Small alanines and glycines offer a binder little to grip, while charged side chains need partners if they are to be drawn out of water. The site considered here, on a DUF3718 domain-containing protein from an Aeromonadales bacterium, mixes both. Every structure and binding effect below was computed rather than measured.

Target: MKVLKVVFLTTFLITLTTAKVEAADEAQRLISSLCDYAKGDNRSSMRKKLKQAHLKLRRIYGGVKCGPKEGFSGGSLLRISTYFGAFASAKYITQLIGGKAVGKPEKDGQTILQWTQALAASDPSKAEQLKPFIELYQSKAE

Starting minibinder: MDKELKEFFEFLKSLFKGEPSDEEKAARYLIIGSIFLKKSGKKEYKDKFYKLLKEEFGDHFDDYFDEDFLD

The two are predicted to dock like this:
Amino acid sequence: MKVLKVVFLTTFLITLTTAKVEAADEAQRLISSLCDYAKGDNRSSMRKKLKQAHLKLRRIYGGVKCGPKEGFSGGSLLRISTYFGAFASAKYITQLIGGKAVGKPEKDGQTILQWTQALAASDPSKAEQLKPFIELYQSKAE
Amino acid sequence: MDKELKEFFEFLKSLFKGEPSDEEKAARYLIIGSIFLKKSGKKEYKDKFYKLLKEEFGDHFDDYFDEDFLD
């Protein structure tokens, strides 16, 4: 009786989970996956994930925010890619979102170029690895 | 208007109070909305969802959305 009531209540609660809550949870998992792939320089998996979801990164880029991780304080897909030296991911993202988006200031008022330059200045150990990123973002910011 | 879709749209709006820009909000509506529409399996929801987005974003709708994005 008690075991059956617990199973019934648990099953009932699961079936009452609304499609809207499920969609929000799945969206968060998708965002987390894109952030992990960007960090890991995994362009191939990022492309596959976007195709499976039938989503255009150009339209959703502003809504993909990555959490703090391993010294990175959080931010856009380009910021996490830059911080972790994920150049293939960064290049791929700029190709998908276009120069207008690359040149747009983010929430803190900095473009990805400005942010990357500030990172290079504040962390000399990253300065050399960030040169290709600075060149990429300068060439895309139109 | 379908009650389920209206409740979903009000749910979306409640998630992003305090968002600093319409661009960020629009992107999040697309991510979550796309998943919701696909899970619903109701093809008529696509056009109704875009009508709700047009109401919400007004003259700026075309800045953030392609009407065939979810096709």

The binder's second helix lay across target A23, A27 and I60, its first helix met target K20, and its acidic tail reached target R58 and R59. Each round mutated the running best, initially this starting design.

## Round 1: E7, F11, L15, L30

Next to the running best, the E7M, F11Y, L15M, L30F variant was predicted to bind far worse. No reliable pose emerged. In the first helix, F11 had rested on target K20, V21 and A24, while E7 and L15 only grazed the target. Binder L30 had packed against target R59, where a rigid ring may fit poorly.

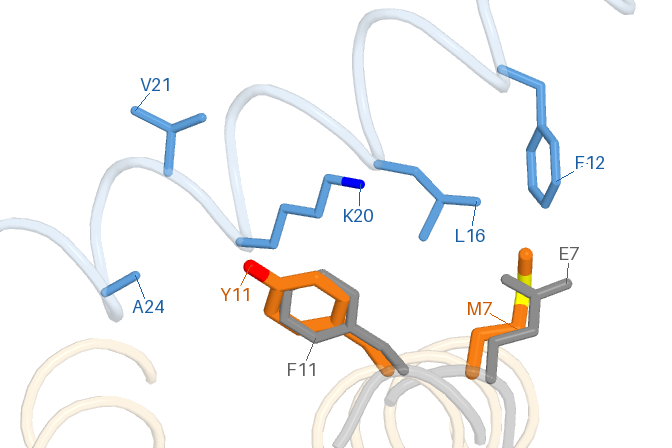
F11Y and E7M near target K20, V21 and A24, with old side chains gray, new ones orange and target residues blue. Each close-up shows one of several predicted models, with close polar atoms joined by dashes; the discussion ignores those that don't recur across predictions.

## Round 2: L30, I35, K39, D68

Once L30E, I35L, K39S and D68A were introduced, predicted binding became much weaker, with no dependable pose. Serine could hardly replace K39's salt bridge to target E26, and leucine changed the shape that I35 had presented to target A23, E26 and A27. Neither could be singled out as the cause.

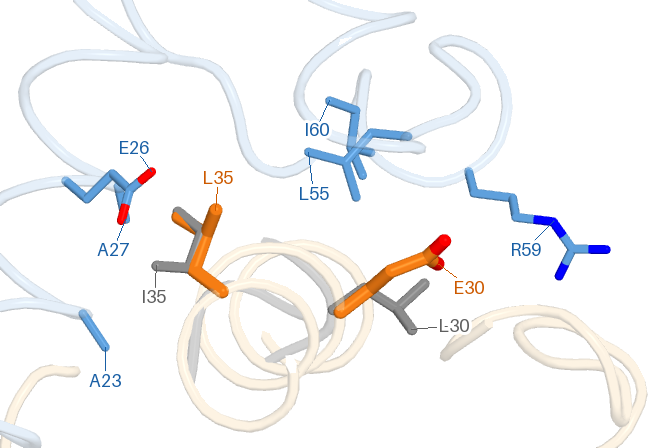
I35L and L30E with target A23, E26, A27, R59 and I60.

## Round 3: A27, R28, L30, F36

Versus the running best, the A27G, R28L, L30I, F36Y variant was predicted to be the stronger binder, and it was carried forward. All four mutations sat in the second helix. I30 added target I60 to its contact with R59, and Y36 kept phenylalanine's place on target A19, K20 and A23. G27 and L28 touched only lightly, giving up packing and a hydrogen bond to target G63's backbone. Smaller side chains may have let the helix settle closer.

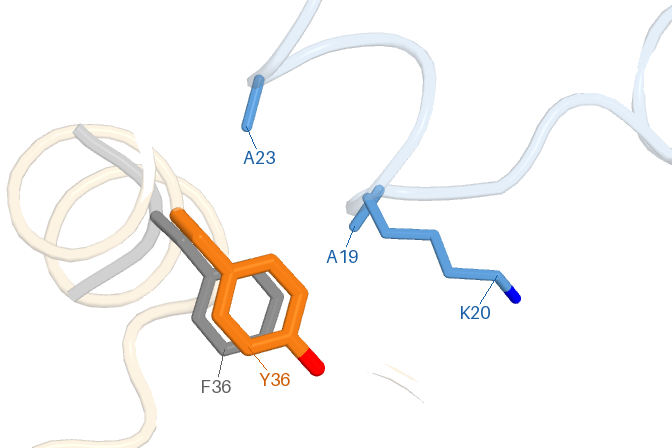
F36Y beside target A19, K20 and A23.

## Round 4: G27, I30, Y36

The modelled interface after G27E, I30F and Y36A was far less stable, and the binder had no convincing placement. Glutamate put bulk and charge where G27 had skimmed target I60 and G63, while alanine removed the ring covering target A19, K20 and A23. Crowding and lost packing were both plausible.

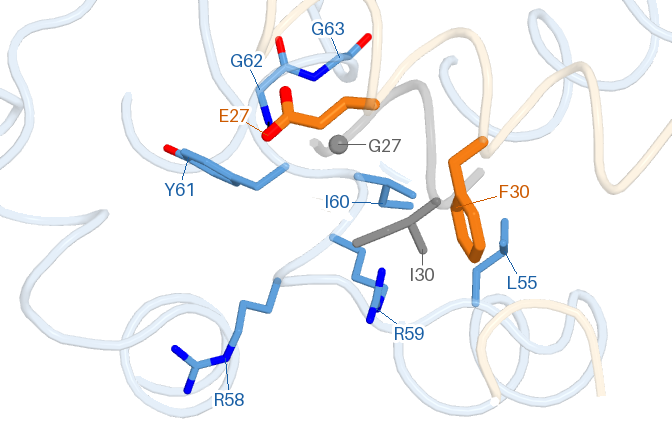
G27E and I30F near target R59, I60, G62 and G63.

## Round 5: E24, D66, F69, D71

The E24G, D66S, F69Y, D71N variant was predicted to bind worse than the running best. G24 lost glutamate's salt bridges to target K65 and K107, and tail residue S66 lost aspartate's to target K56, R58 and R59. Binder positions 69 and 71 made no lasting contact before or after, so lost charge pairing seemed the likeliest explanation.

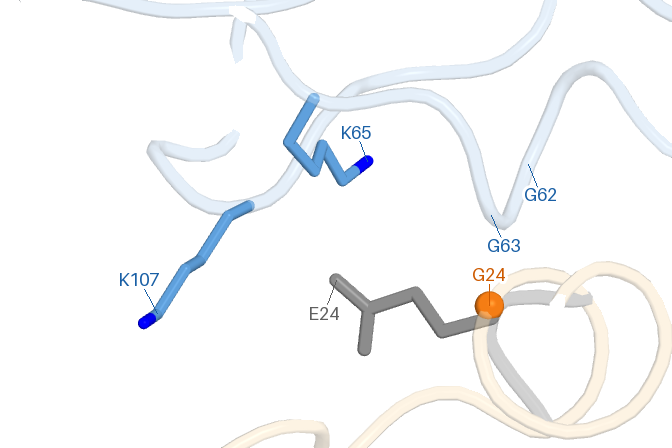
E24G with target G62, G63, K65 and K107.

## Round 6: P20, I32, S40

With P20L, I32V and S40V, the design became a tighter binder in the prediction and took over as the running best. The shorter V32 stayed on target A23 and A27 but left A24. Loop residue L20 brushed target K107 as proline had, and V40 just reached target A19. Elsewhere, binder D68 paired with target R59 as other tail contacts dropped away. These shifts did not clearly explain the gain.

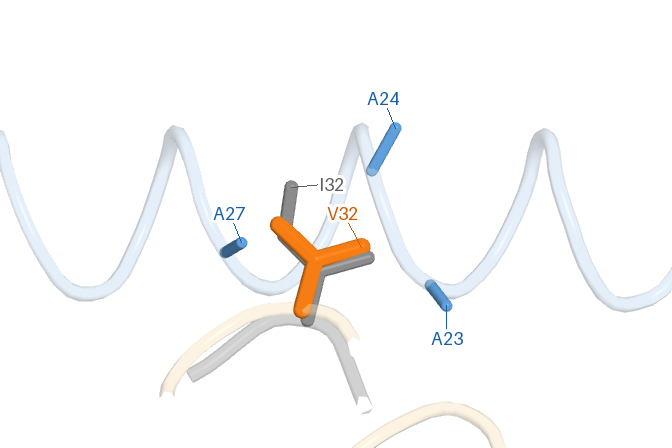
I32V against target A23, A24 and A27.

## Round 7: F8, L20, G27, I35

Versus the running best, F8E, L20R, G27N and I35A gave a much weaker predicted binder. E8 gained a salt bridge to target K20, and N27 hydrogen-bonded to the backbone of target R59, G62 and G63. However, A35 no longer reached target A27, and binder F11 slipped off target V21 and A24. The new polar bonds, which compete with water, apparently could not repay the lost packing.

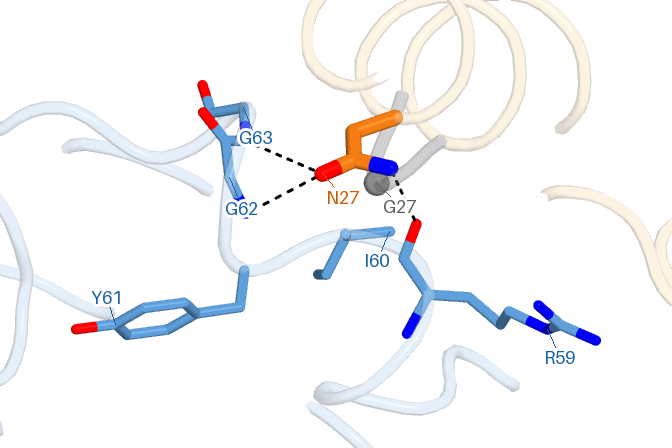
G27N beside target R59, I60, G62 and G63.

## Round 8: F8, F11, L28, F69

After F8L, F11M, L28M and F69I, the computed interface was less stable. L8 still met target K20, but M11 lost target V21 and A24, suggesting that a broad ring covers this patch better than a flexible chain. M28 moved from target G63 to target I31, and I69 packed on target R59.

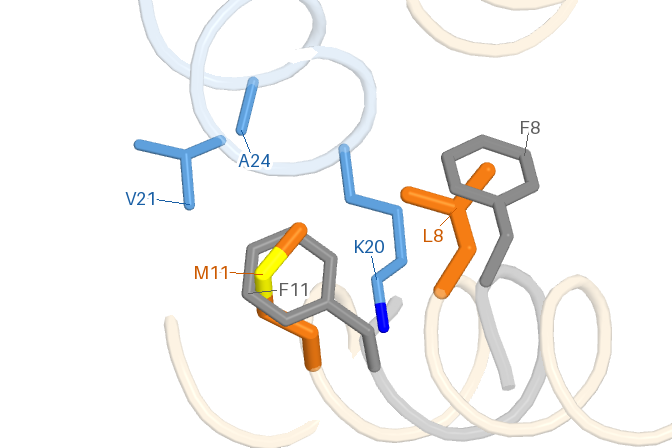
F11M and F8L near target K20, V21 and A24.

## Round 9: G27, S34, I35, Y36

Next to the running best, the G27K, S34R, I35N, Y36I variant was expected to bind far worse. It yielded no trustworthy pose. Long cations replaced small residues near target R59 and L55, while the helix face over target A23 lost both a nonpolar side chain and a ring. Any of these could have hurt.

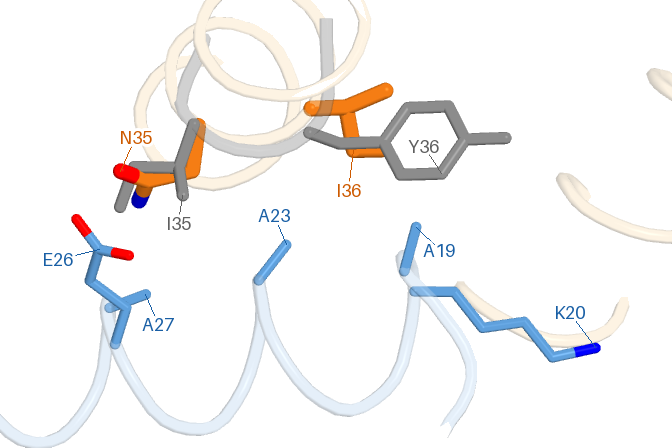
I35N and Y36I, overlaid on the earlier design's pose, near target A19, K20, A23 and A27.

## Round 10: F8, E23, I31, I35

Once F8E, E23Y, I31M and I35R were in place, predicted binding weakened sharply and the pose became uncertain. Tyrosine could not reproduce E23's salt bridge to target K104. Binder I31 had nestled against target A27, I31 and I60, and replacing it and I35 with long, flexible chains probably disturbed the nonpolar center.

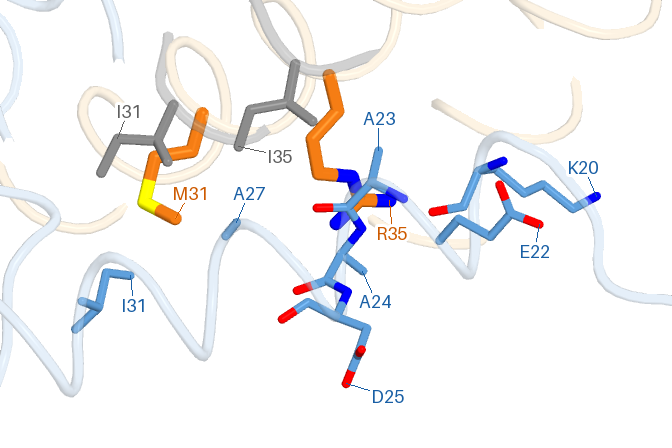
I31M and I35R, overlaid on the earlier design's pose, near target A23, A27 and I31.

## Round 11: E19, E24, I31, Y36

The E19D, E24D, I31L, Y36V variant was computed to be much weaker than the running best, with no settled pose. Every charge was preserved, but aspartate shortened binder position 24's reach toward target K65 and K107, leucine moved the branch at position 31, and valine removed the ring at 36. Shape seemed to matter as well as chemical class.

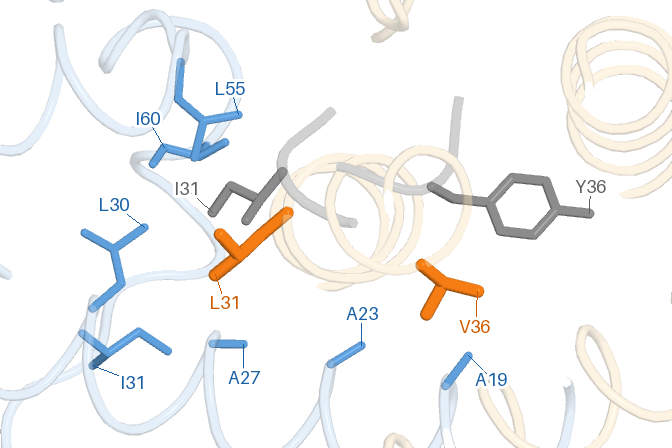
I31L and Y36V with target A19, A23, A27, I31 and I60.

## Round 12: S14, K38, K43, E55

The interface after S14E, K38R, K43P and E55K was predicted to be more stable, making this the running best. K38 had only grazed target H54, whereas R38 packed against it and hydrogen-bonded to target A53's backbone, a job suited to arginine's flat, donor-rich tip. The other three positions had no steady target contact, although indirect contributions could not be excluded.

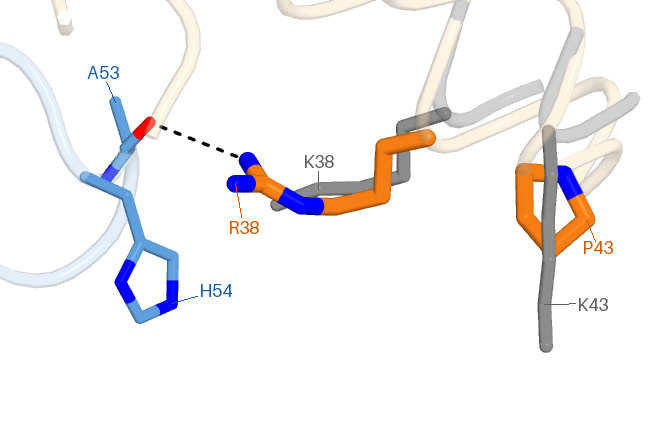
K38R and K43P with target A53 and H54.

## Round 13: F11, L15, G27, V32

Next to the running best, the F11Q, L15Y, G27L, V32F variant bound far worse in the model, and no credible pose was found. Glutamine removed the first helix's ring from target V21 and A24. L27 and F32 added bulk facing target G63 and A27, respectively, where there was probably little room.

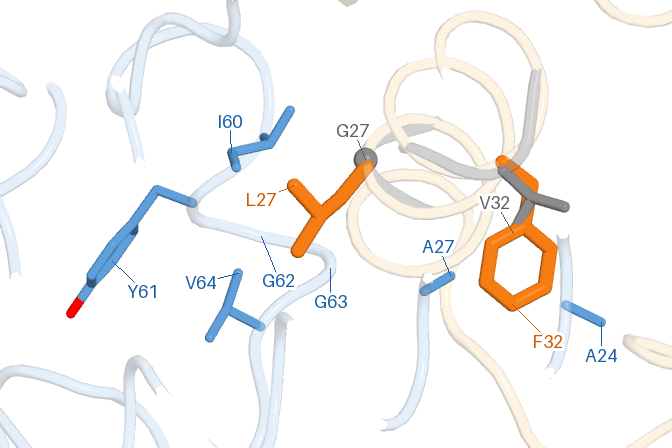
V32F and G27L, overlaid on the earlier design's pose, near target A24, A27, I60 and G63.

## Round 14: F11, L20, V32

With F11Y, L20M and V32I, predicted binding was about the same, and the running best stayed. Y11 retained the ring's packing on target K20, V21 and A24, M20 still brushed target K107, and I32 packed only on target A23. Tyrosine's acceptance here suggested that round 1's result arose from its companion mutations.

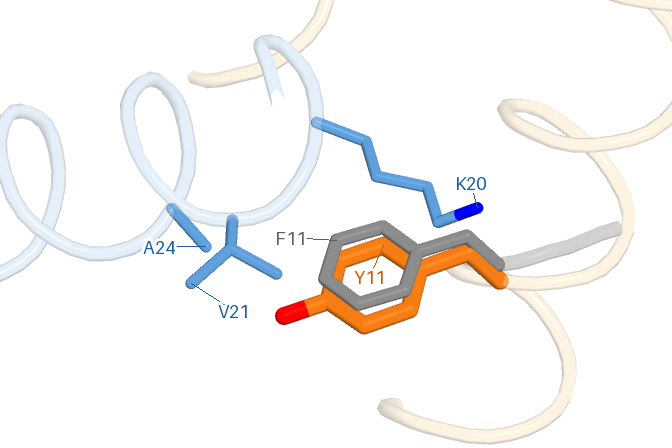
F11Y against target K20, V21 and A24.

## Round 15: G27, I30, D66, D68

Versus the running best, the G27I, I30Q, D66Y, D68Y variant was the weaker predicted binder. I27 packed on target I60, G62 and G63, but Q30 lost isoleucine's hold on target R59 and I60. Both tail salt bridges to target R59 vanished, and Y68's packing there apparently did not compensate.

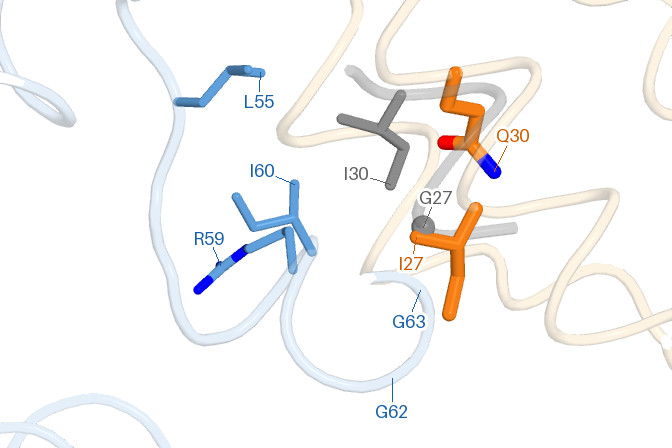
G27I and I30Q near target R59, I60, G62 and G63.

## Round 16: E23, L28, K39, D66

The modelled interface after E23D, L28F, K39L and D66S was less stable. D23 kept its salt bridge to target K104, but F28 only skimmed target G63, and S66 offered target R59 a hydrogen bond in place of a charge. L39 could not pair with target E26, and binder R38 took over that partner, leaving target A53 and H54.

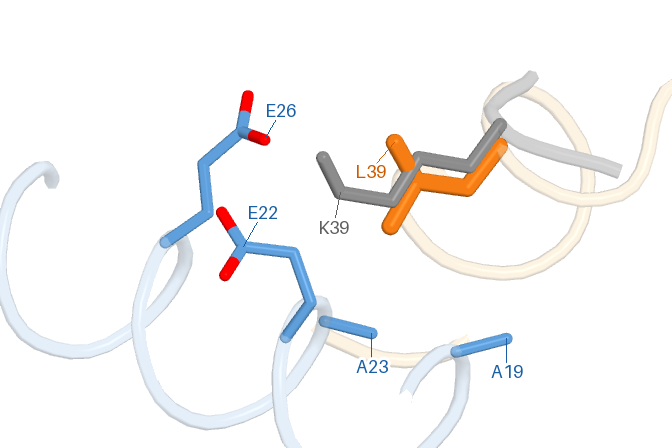
K39L beside target E22, A23 and E26.

## What the target wants

The best design came from round 12 and also carried the mutations of rounds 3 and 6. It was predicted to bind far better than the start, in a confidently modelled pose.

Final binder: MDKELKEFFEFLKELFKGELSDEEKAGLYIIVGSIYLRKVGKPEYKDKFYKLLKKEFGDHFDDYFDEDFLD

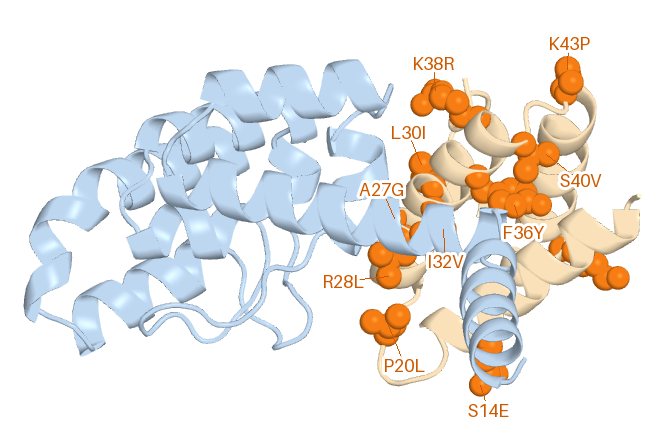
The final complex, with the target pale blue, the binder pale orange and side chains that differ from the start as orange spheres.

Mutations always came in groups, so individual preferences remain inferences. The predictions favor a compact, nonpolar face on the binder's second helix: I30 and I31 against target I60, and I35 with valine or isoleucine at 32 over target A23 and A27. They favor glycine at binder position 27, and aromatic rings at 11 and 36 around target K20.

At the rim, they favor binder E23 and E24 facing target K104, K65 and K107, with binder D66 and D68 at target R59. Binder K39 suits target E26, and R38 suits target A53 and H54. They argue against large side chains at binder position 27, replacing I31 or I35 even with leucine, removing the rings at 11 and 36, and neutralizing the charges that pair with the target.